Nanobody variants against SufU

The target is the zinc-dependent sulfurtransferase SufU from Alphaproteobacteria.

Target sequence: MDAAALYQKQILALAREARASKRLDEPMHTASARNPTCGDRVTVDLNTDDDGRISAMGAKVEGCALCEAATGLMLTTMAGQRLSDTARFQDEITDWLEGKSDDTAIDGQDSFIPVKSFSARHGCVTLPFRALGKAAPKE

Starting nanobody, numbered sequentially along the chain: EVQLVESGGGLVQAGGSLRLSCAASGSISDDVSMGWYRQAPGKQRVVVASILSGGAILYSNSVKGRFTISRDNAKNTVYLQMNSLKPEDTAVYYCWLFDGSGKFYWGQGTQVTVSS

The predicted pose of the binder on its target:
Amino acid sequence: MDAAALYQKQILALAREARASKRLDEPMHTASARNPTCGDRVTVDLNTDDDGRISAMGAKVEGCALCEAATGLMLTTMAGQRLSDTARFQDEITDWLEGKSDDTAIDGQDSFIPVKSFSARHGCVTLPFRALGKAAPKE
Amino acid sequence: EVQLVESGGGLVQAGGSLRLSCAASGSISDDVSMGWYRQAPGKQRVVVASILSGGAILYSNSVKGRFTISRDNAKNTVYLQMNSLKPEDTAVYYCWLFDGSGKFYWGQGTQVTVSS
Repeated sequence: MDAAALYQKQILALAREARASKRLDEPMHTASARNPTCGDRVTVDLNTDDDGRISAMGAKVEGCALCEAATGLMLTTMAGQRLSDTARFQDEITDWLEGKSDDTAIDGQDSFIPVKSFSARHGCVTLPFRALGKAAPKE
Repeated sequence: EVQLVESGGGLVQAGGSLRLSCAASGSISDDVSMGWYRQAPGKQRVVVASILSGGAILYSNSVKGRFTISRDNAKNTVYLQMNSLKPEDTAVYYCWLFDGSGKFYWGQGTQVTVSS
């Protein structure tokens, strides 16, 4: 399997995670973000435990396969993270996509290496993390 | 309800190997994602290896080529084979499970300490 086929397989697997996700009933936190360029939208629901750690997540994606895959990455990497610690992911992923940093913030982020050269698609990848940042408390 | 129990942690010299196990019990569907995250002192939790519900495997860059995740579906057990261990791998390692309803589960963690 060549490298391009590997990335396609990983992207599709992540998108499947997002498509299988459902909105949470009565979530403790919810927020949406919209990509103004293409109209894609991600809504994120989450619950936290007594320590402020993410204990449940759901999402709805109205968008392209890259947006679905980025949402799948979010859904599979937030287990036990403190919600307050997640606010920085949007900026860190953006910097990585733009080549300003070589450091990945999240397990599986390398699935999006092919997107780095397509700047018009960067918003697809950051969108779920923008929604997550809106759901996180500002303190 | 799902319970996760990790085992296999310990003290090992740099360059050595450990194999972690995580047994899941309770009402578990076949279509779950499972994986491992770790937390070093004073640092945030980071996911290091995942097996997604469709079978795809993801690794963080810091462990690619050194760690191998596998799952025994018959036993609802996930393993993390850790080779070529480095002092920076020292952390508490937690197993996690994400079910189709959106719930996360994680275990109590197992300490891995890599000495120079």

All structures and outcomes here are a structural model's predictions, plausible but untested by experiment.

1. Q: The starting nanobody is the template, the design on which changes are made. What does G102L+F104S do in its CDR3 loop?

A: It is expected to reduce affinity sharply. In the template, Gly102 hydrogen bonds backbone to backbone with target Met57. Binder Phe104 does the same with target Ser55, and its ring lies against target Ile54 to Met57, Met78 and Ala79. The variant cannot be placed reliably, so lost ring packing and crowding at position 102 are only possible explanations.

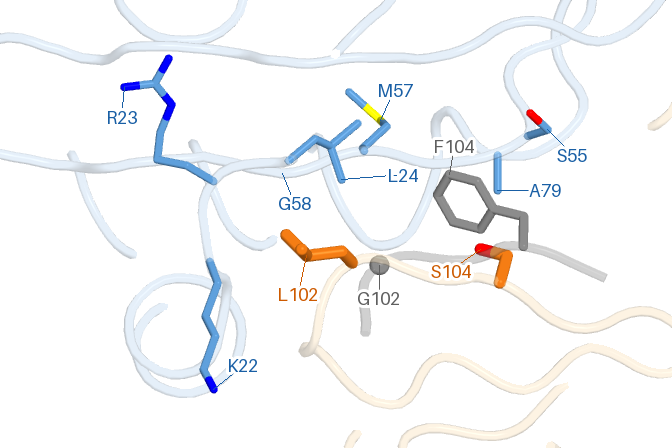
G102L+F104S near target Leu24, Ser55, Met57 and Ala79, with old side chains gray, new ones orange and target residues blue. Each close-up shows one of several predicted models, with close polar atoms joined by dashes; the text counts only contacts that most of the models share.

2. Q: How does S29G+F98Y+G100S, spanning CDR1 and CDR3, compare?

A: This variant scores above the template and takes its place. Binder Tyr98 rests on target Leu75 as phenylalanine does, and adds a hydrogen bond to the backbone of target Met57. Binder positions 29 and 100 make no lasting contact before or after. The new hydroxyl is a likely contributor, though the changes are not tested separately here.

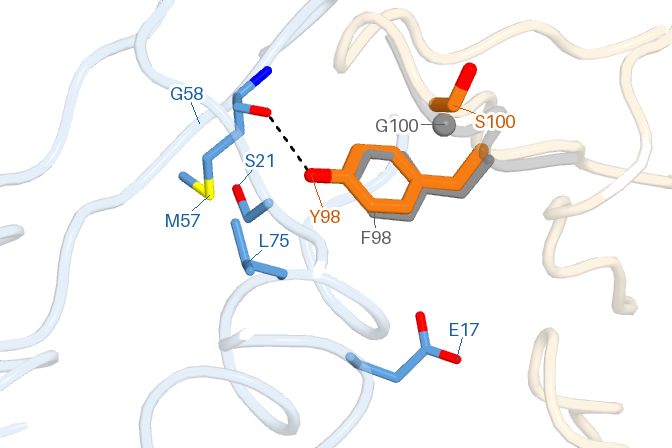
F98Y+G100S with target Glu17, Met57 and Leu75.

3. Q: What follows from making CDR2 more polar with L52T+S53N+G54D?

A: The changes are expected to reduce affinity. Binder Asp54 gains a salt bridge to target Arg16. However, binder Thr52 gives up leucine's packing against target Ala13, Leu14, Glu17 and Thr76, and binder Asn53 loses serine's hydrogen bonds to target Glu17. These losses seem to outweigh the new charge pair.

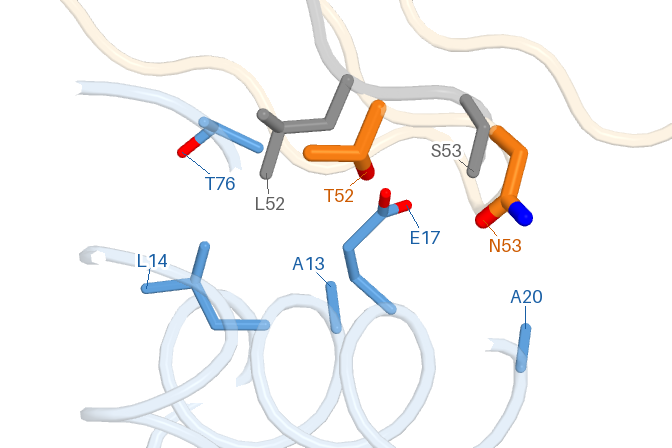
L52T+S53N with target Ala13, Leu14, Glu17 and Thr76.

4. Q: How do the larger CDR2 side chains of S50T+L52M+L58F fare?

A: The variant scores below the template. Binder Phe58 keeps the contact with target Gln10 and also reaches target Leu14. Binder Met52 still meets target Ala13 and Leu14 but leaves Glu17 and Thr76, while binder position 50 loses its faint contact with target Thr76 and Asp107. Branched leucine may fit position 52 better than flexible methionine.

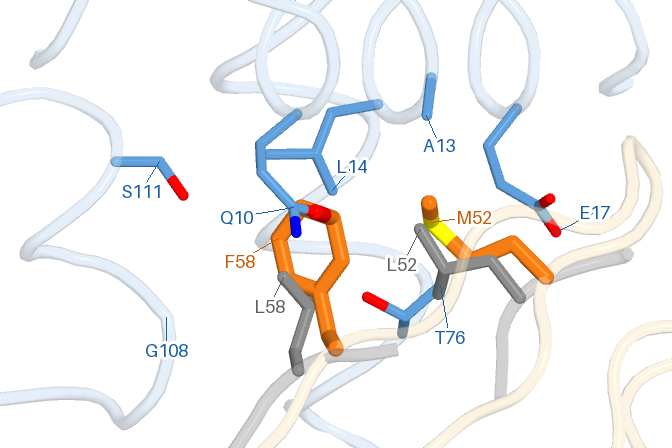
L52M+L58F with target Gln10, Leu14, Glu17 and Thr76.

5. Q: What does G102Y do on its own in CDR3?

A: It scores far below the template. Binder Tyr102 keeps the backbone bond to target Met57, lies against target Ser21, Lys22 and Leu24, and hydrogen bonds to the backbone of target Ala20. Elsewhere, binder Asn61 loses its hydrogen bond to target Asp110. The contacts do not explain so large a drop; perhaps the bulky ring strains the loop.

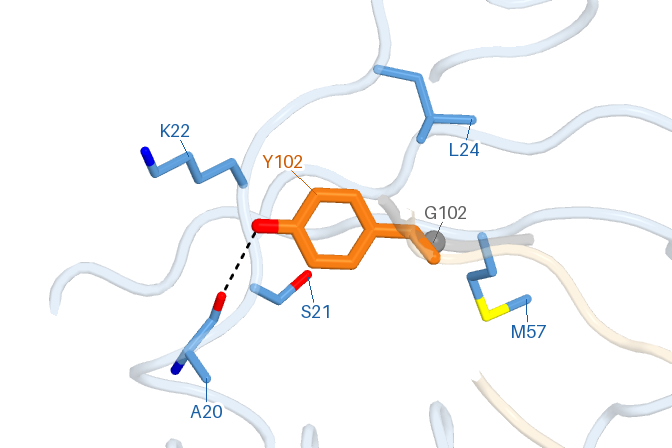
G102Y with target Ala20, Ser21, Lys22, Leu24 and Met57.

6. Q: What happens in the same loop with G102F+F104L?

A: The pair is expected to reduce affinity greatly. No dependable binding arrangement emerges, so the fate of the backbone bonds to target Ser55 and Met57 is unknown. Added bulk at binder position 102 and removal of the ring at 104 could each be responsible.

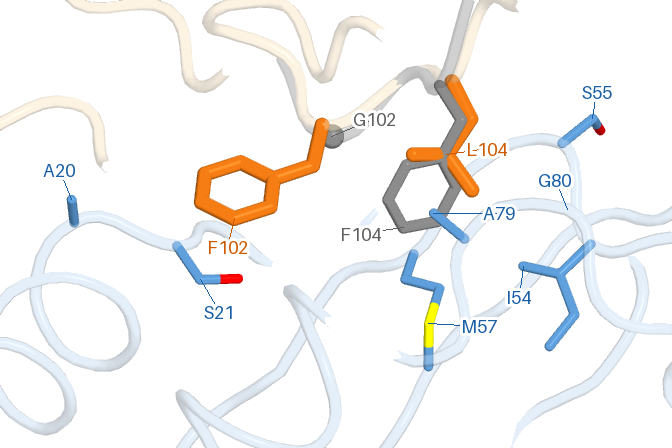
G102F+F104L with target Ser21, Ile54, Ser55, Met57 and Ala79.

7. Q: What is the effect of F104Y alone?

A: It is expected to enhance affinity, and is carried forward. Binder Tyr104 retains the backbone bond to target Ser55 and most of phenylalanine's packing, and adds a hydrogen bond to the backbone of target Leu75. Its hydroxyl probably satisfies a polar group within this largely nonpolar patch. Binder Arg45 also moves away from the like charge of target Arg53.

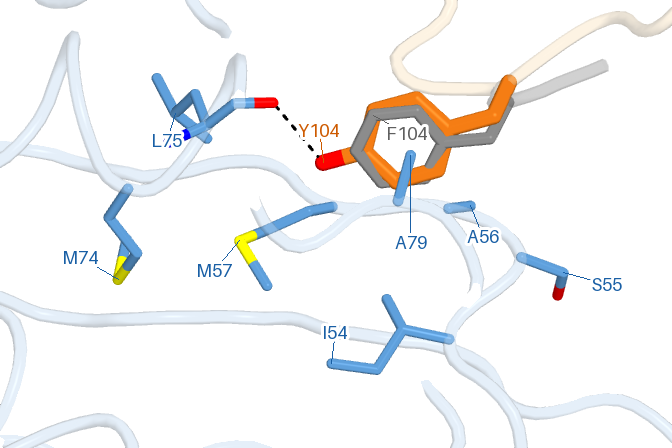
F104Y with target Ile54, Ser55, Met57, Leu75 and Ala79.

8. Q: Where does Y98F+S100G+Y104F, which restores the starting CDR3, stand?

A: It scores far below the template. Both binder rings still pack against the target, but without hydroxyls they cannot hydrogen bond to the backbones of target Met57 and Leu75, which likely accounts for part of the drop. Binder position 100 only grazes target Lys22 as either residue.

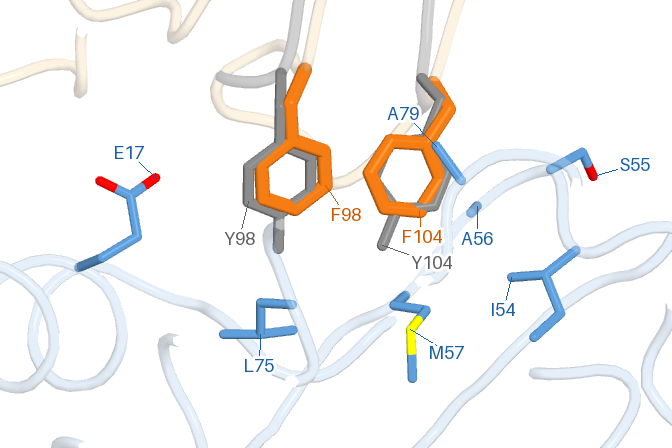
Y98F+Y104F with target Glu17, Ser55, Met57 and Leu75.

9. Q: What about D31Y+Y59R+Y104L, with a change in each CDR?

A: This combination is expected to reduce affinity substantially. Binder Tyr31 touches target Ala20 as aspartate does, and binder position 59 stays at the fringe. Binder Leu104 keeps the backbone bond to target Ser55, but loses packing with target Ala56 and Met57 and the hydrogen bond to target Leu75. Poorer coverage of that patch is the likeliest cause.

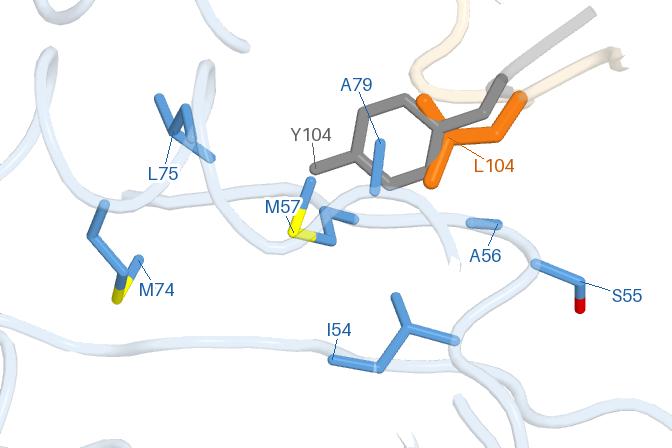
Y104L with target Ser55, Ala56, Met57 and Leu75.

10. Q: How does Y98F+Y104F fare with binder Ser100 left in place?

A: It scores below the template. The hydroxyl bonds to target Met57 and Leu75 again disappear while the rings stay packed, supporting a role for those bonds. The drop is milder than in variant 8, which differs only at position 100. Serine there therefore seems helpful, although its contacts do not show why.

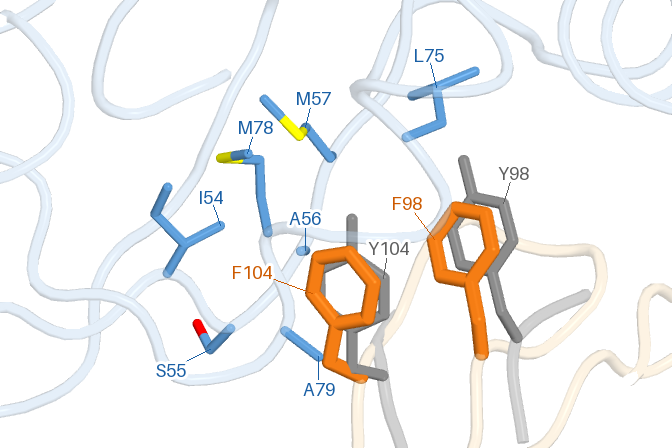
Y98F+Y104F with target Met57, Leu75, Met78 and Ala79.

11. Q: What does S33T+I57F+G102A do across the three CDRs?

A: It scores about level with the template, which is retained. Binder Thr33 preserves serine's hydrogen bond to target Glu17, and binder position 57 goes from brushing target Gln10 to bonding with it through its own backbone. Binder Ala102 keeps the backbone bond to target Met57, so a methyl group appears tolerable in this combination.

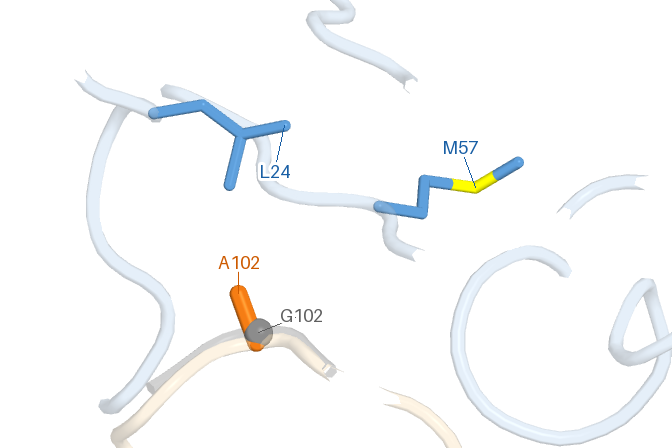
G102A with target Leu24 and Met57.

12. Q: How does G54K+Y98I+Y104I, in CDR2 and CDR3, compare?

A: The variant scores far below the template. Binder Lys54 settles against target Arg16, Glu17 and Ala20, where glycine offers little contact. Binder Ile98, however, hardly reaches target Leu75, binder Ile104 loses target Met57, and the tyrosine hydroxyl bonds are gone. Binder Ser33 also loses its bond to target Glu17. Isoleucine is probably too short to stand in for these rings.

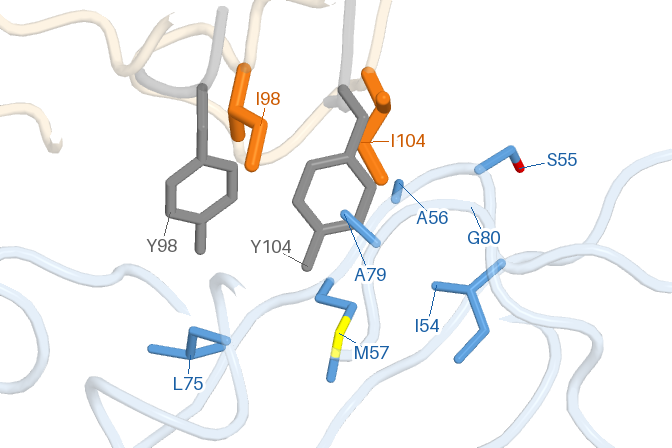
Y98I+Y104I with target Ile54, Met57, Leu75 and Ala79.

13. Q: What results from L52A+G54E+Y104T in the same loops?

A: These changes are expected to reduce affinity severely. In the template, Leu52 sits against target Leu14 and Thr76, Gly54 skims target Ala13 and Arg16, and Tyr104 covers the target strand from Ile54 to Met57. The variant's placement is too uncertain to assign contacts, but shrinking positions 52 and 104 plausibly removes important nonpolar surface.

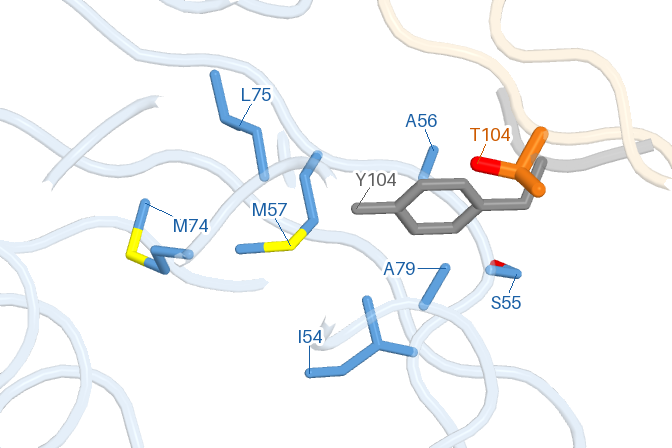
Y104T with target Ile54, Ser55, Met57 and Leu75.

14. Q: What does G54S+A56V do in CDR2?

A: The pair is expected to enhance affinity, and joins the template. Both positions previously make only glancing contact with a target helix. Now binder Ser54 rests against target Arg16, and binder Val56 against target Lys9, Gln10 and Ala13. Slightly larger side chains seem to close a gap, though neither change can be credited alone.

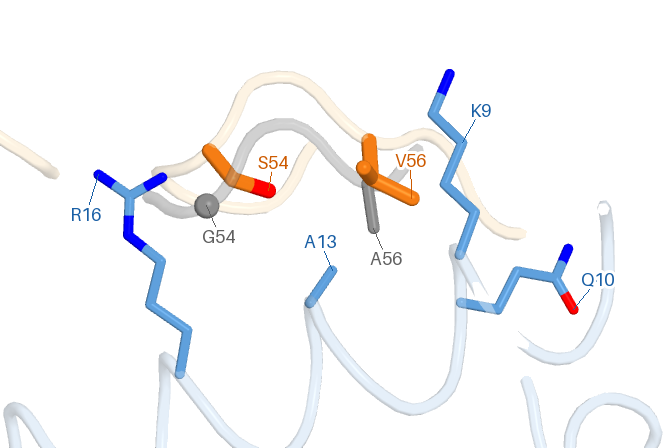
G54S+A56V with target Lys9, Gln10, Ala13 and Arg16.

15. Q: How does L52R+S101F, in CDR2 and CDR3, fare?

A: It scores below the template. Binder Arg52 forms a salt bridge with target Glu17 but loses leucine's packing against target Ala13, Leu14, Glu17 and Thr76, and the nanobody shifts on the target. Binder position 101 scarcely meets target Leu24 either way. The charge pair appears to be a poor exchange for a nonpolar fit.

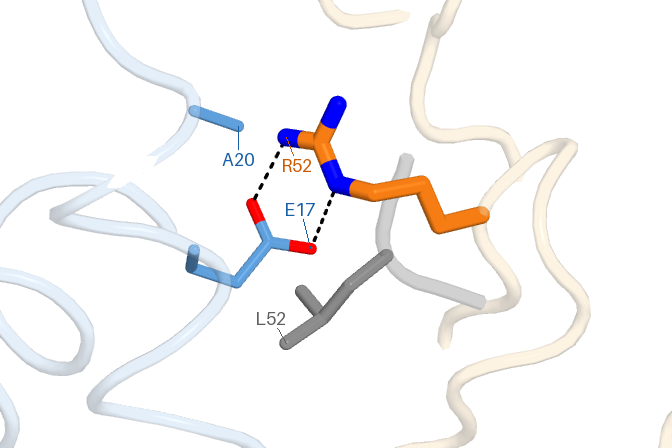
L52R with target Glu17 and Ala20, the old binder overlaid on the new pose.

16. Q: What is the effect of Y98F+G102A in CDR3?

A: It is expected to reduce affinity sharply. Binder Phe98 stays against target Leu75 but loses the hydrogen bond to target Met57, while binder Ala102 keeps its backbone bond. Packing also lapses between binder Ser54 and target Arg16, and between binder Trp106 and target Ala79. Since variant 11 tolerates alanine, the missing hydroxyl is the stronger suspect, though the changes may act together.

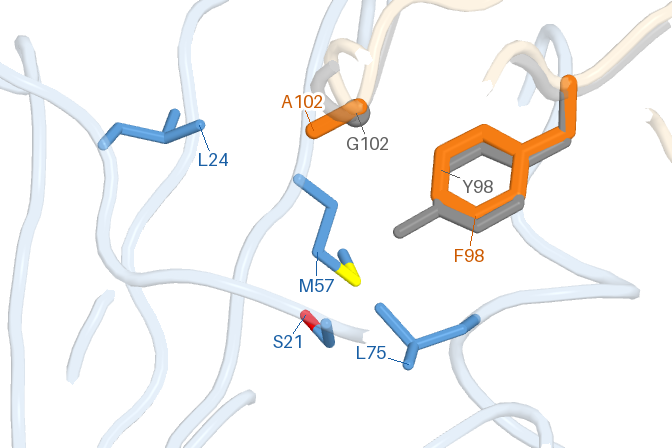
Y98F+G102A with target Ser21, Leu24, Met57 and Leu75.

The best design overall is variant 14, which carries S29G+G54S+A56V+F98Y+G100S+F104Y. It scores far above the starting nanobody, and its interface is predicted with confidence.

Final sequence: EVQLVESGGGLVQAGGSLRLSCAASGSIGDDVSMGWYRQAPGKQRVVVASILSSGVILYSNSVKGRFTISRDNAKNTVYLQMNSLKPEDTAVYYCWLYDSSGKYYWGQGTQVTVSS

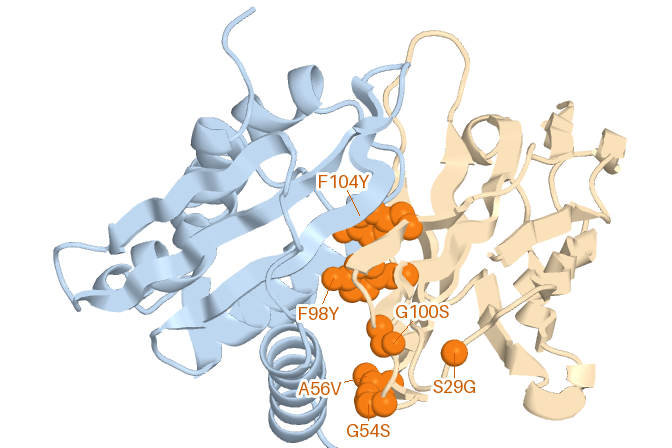
The final complex, with the target pale blue, the binder pale orange and side chains that differ from the start as orange spheres.

Against this target, the predictions favor tyrosine at binder positions 98 and 104, where the rings pack and the hydroxyls reach the backbones of target Met57 and Leu75, respectively. They favor a small residue at binder position 102, with glycine the safest, and probably serine at 100. Along the target helix from Lys9 to Glu17, they favor binder Leu52 for nonpolar packing, modest side chains such as Ser54 and Val56, and small hydroxyl residues at 33 and 53 to bond with target Glu17. The modelled interface also draws on the unchanged binder framework, including Arg45, Val47, Trp106 and a salt bridge from Lys64 to target Asp110.

The predictions disfavor bulk at binder position 102, and combinations that remove the ring at 104, strip the tyrosine hydroxyls or replace Leu52, even when a new salt bridge comes with the replacement.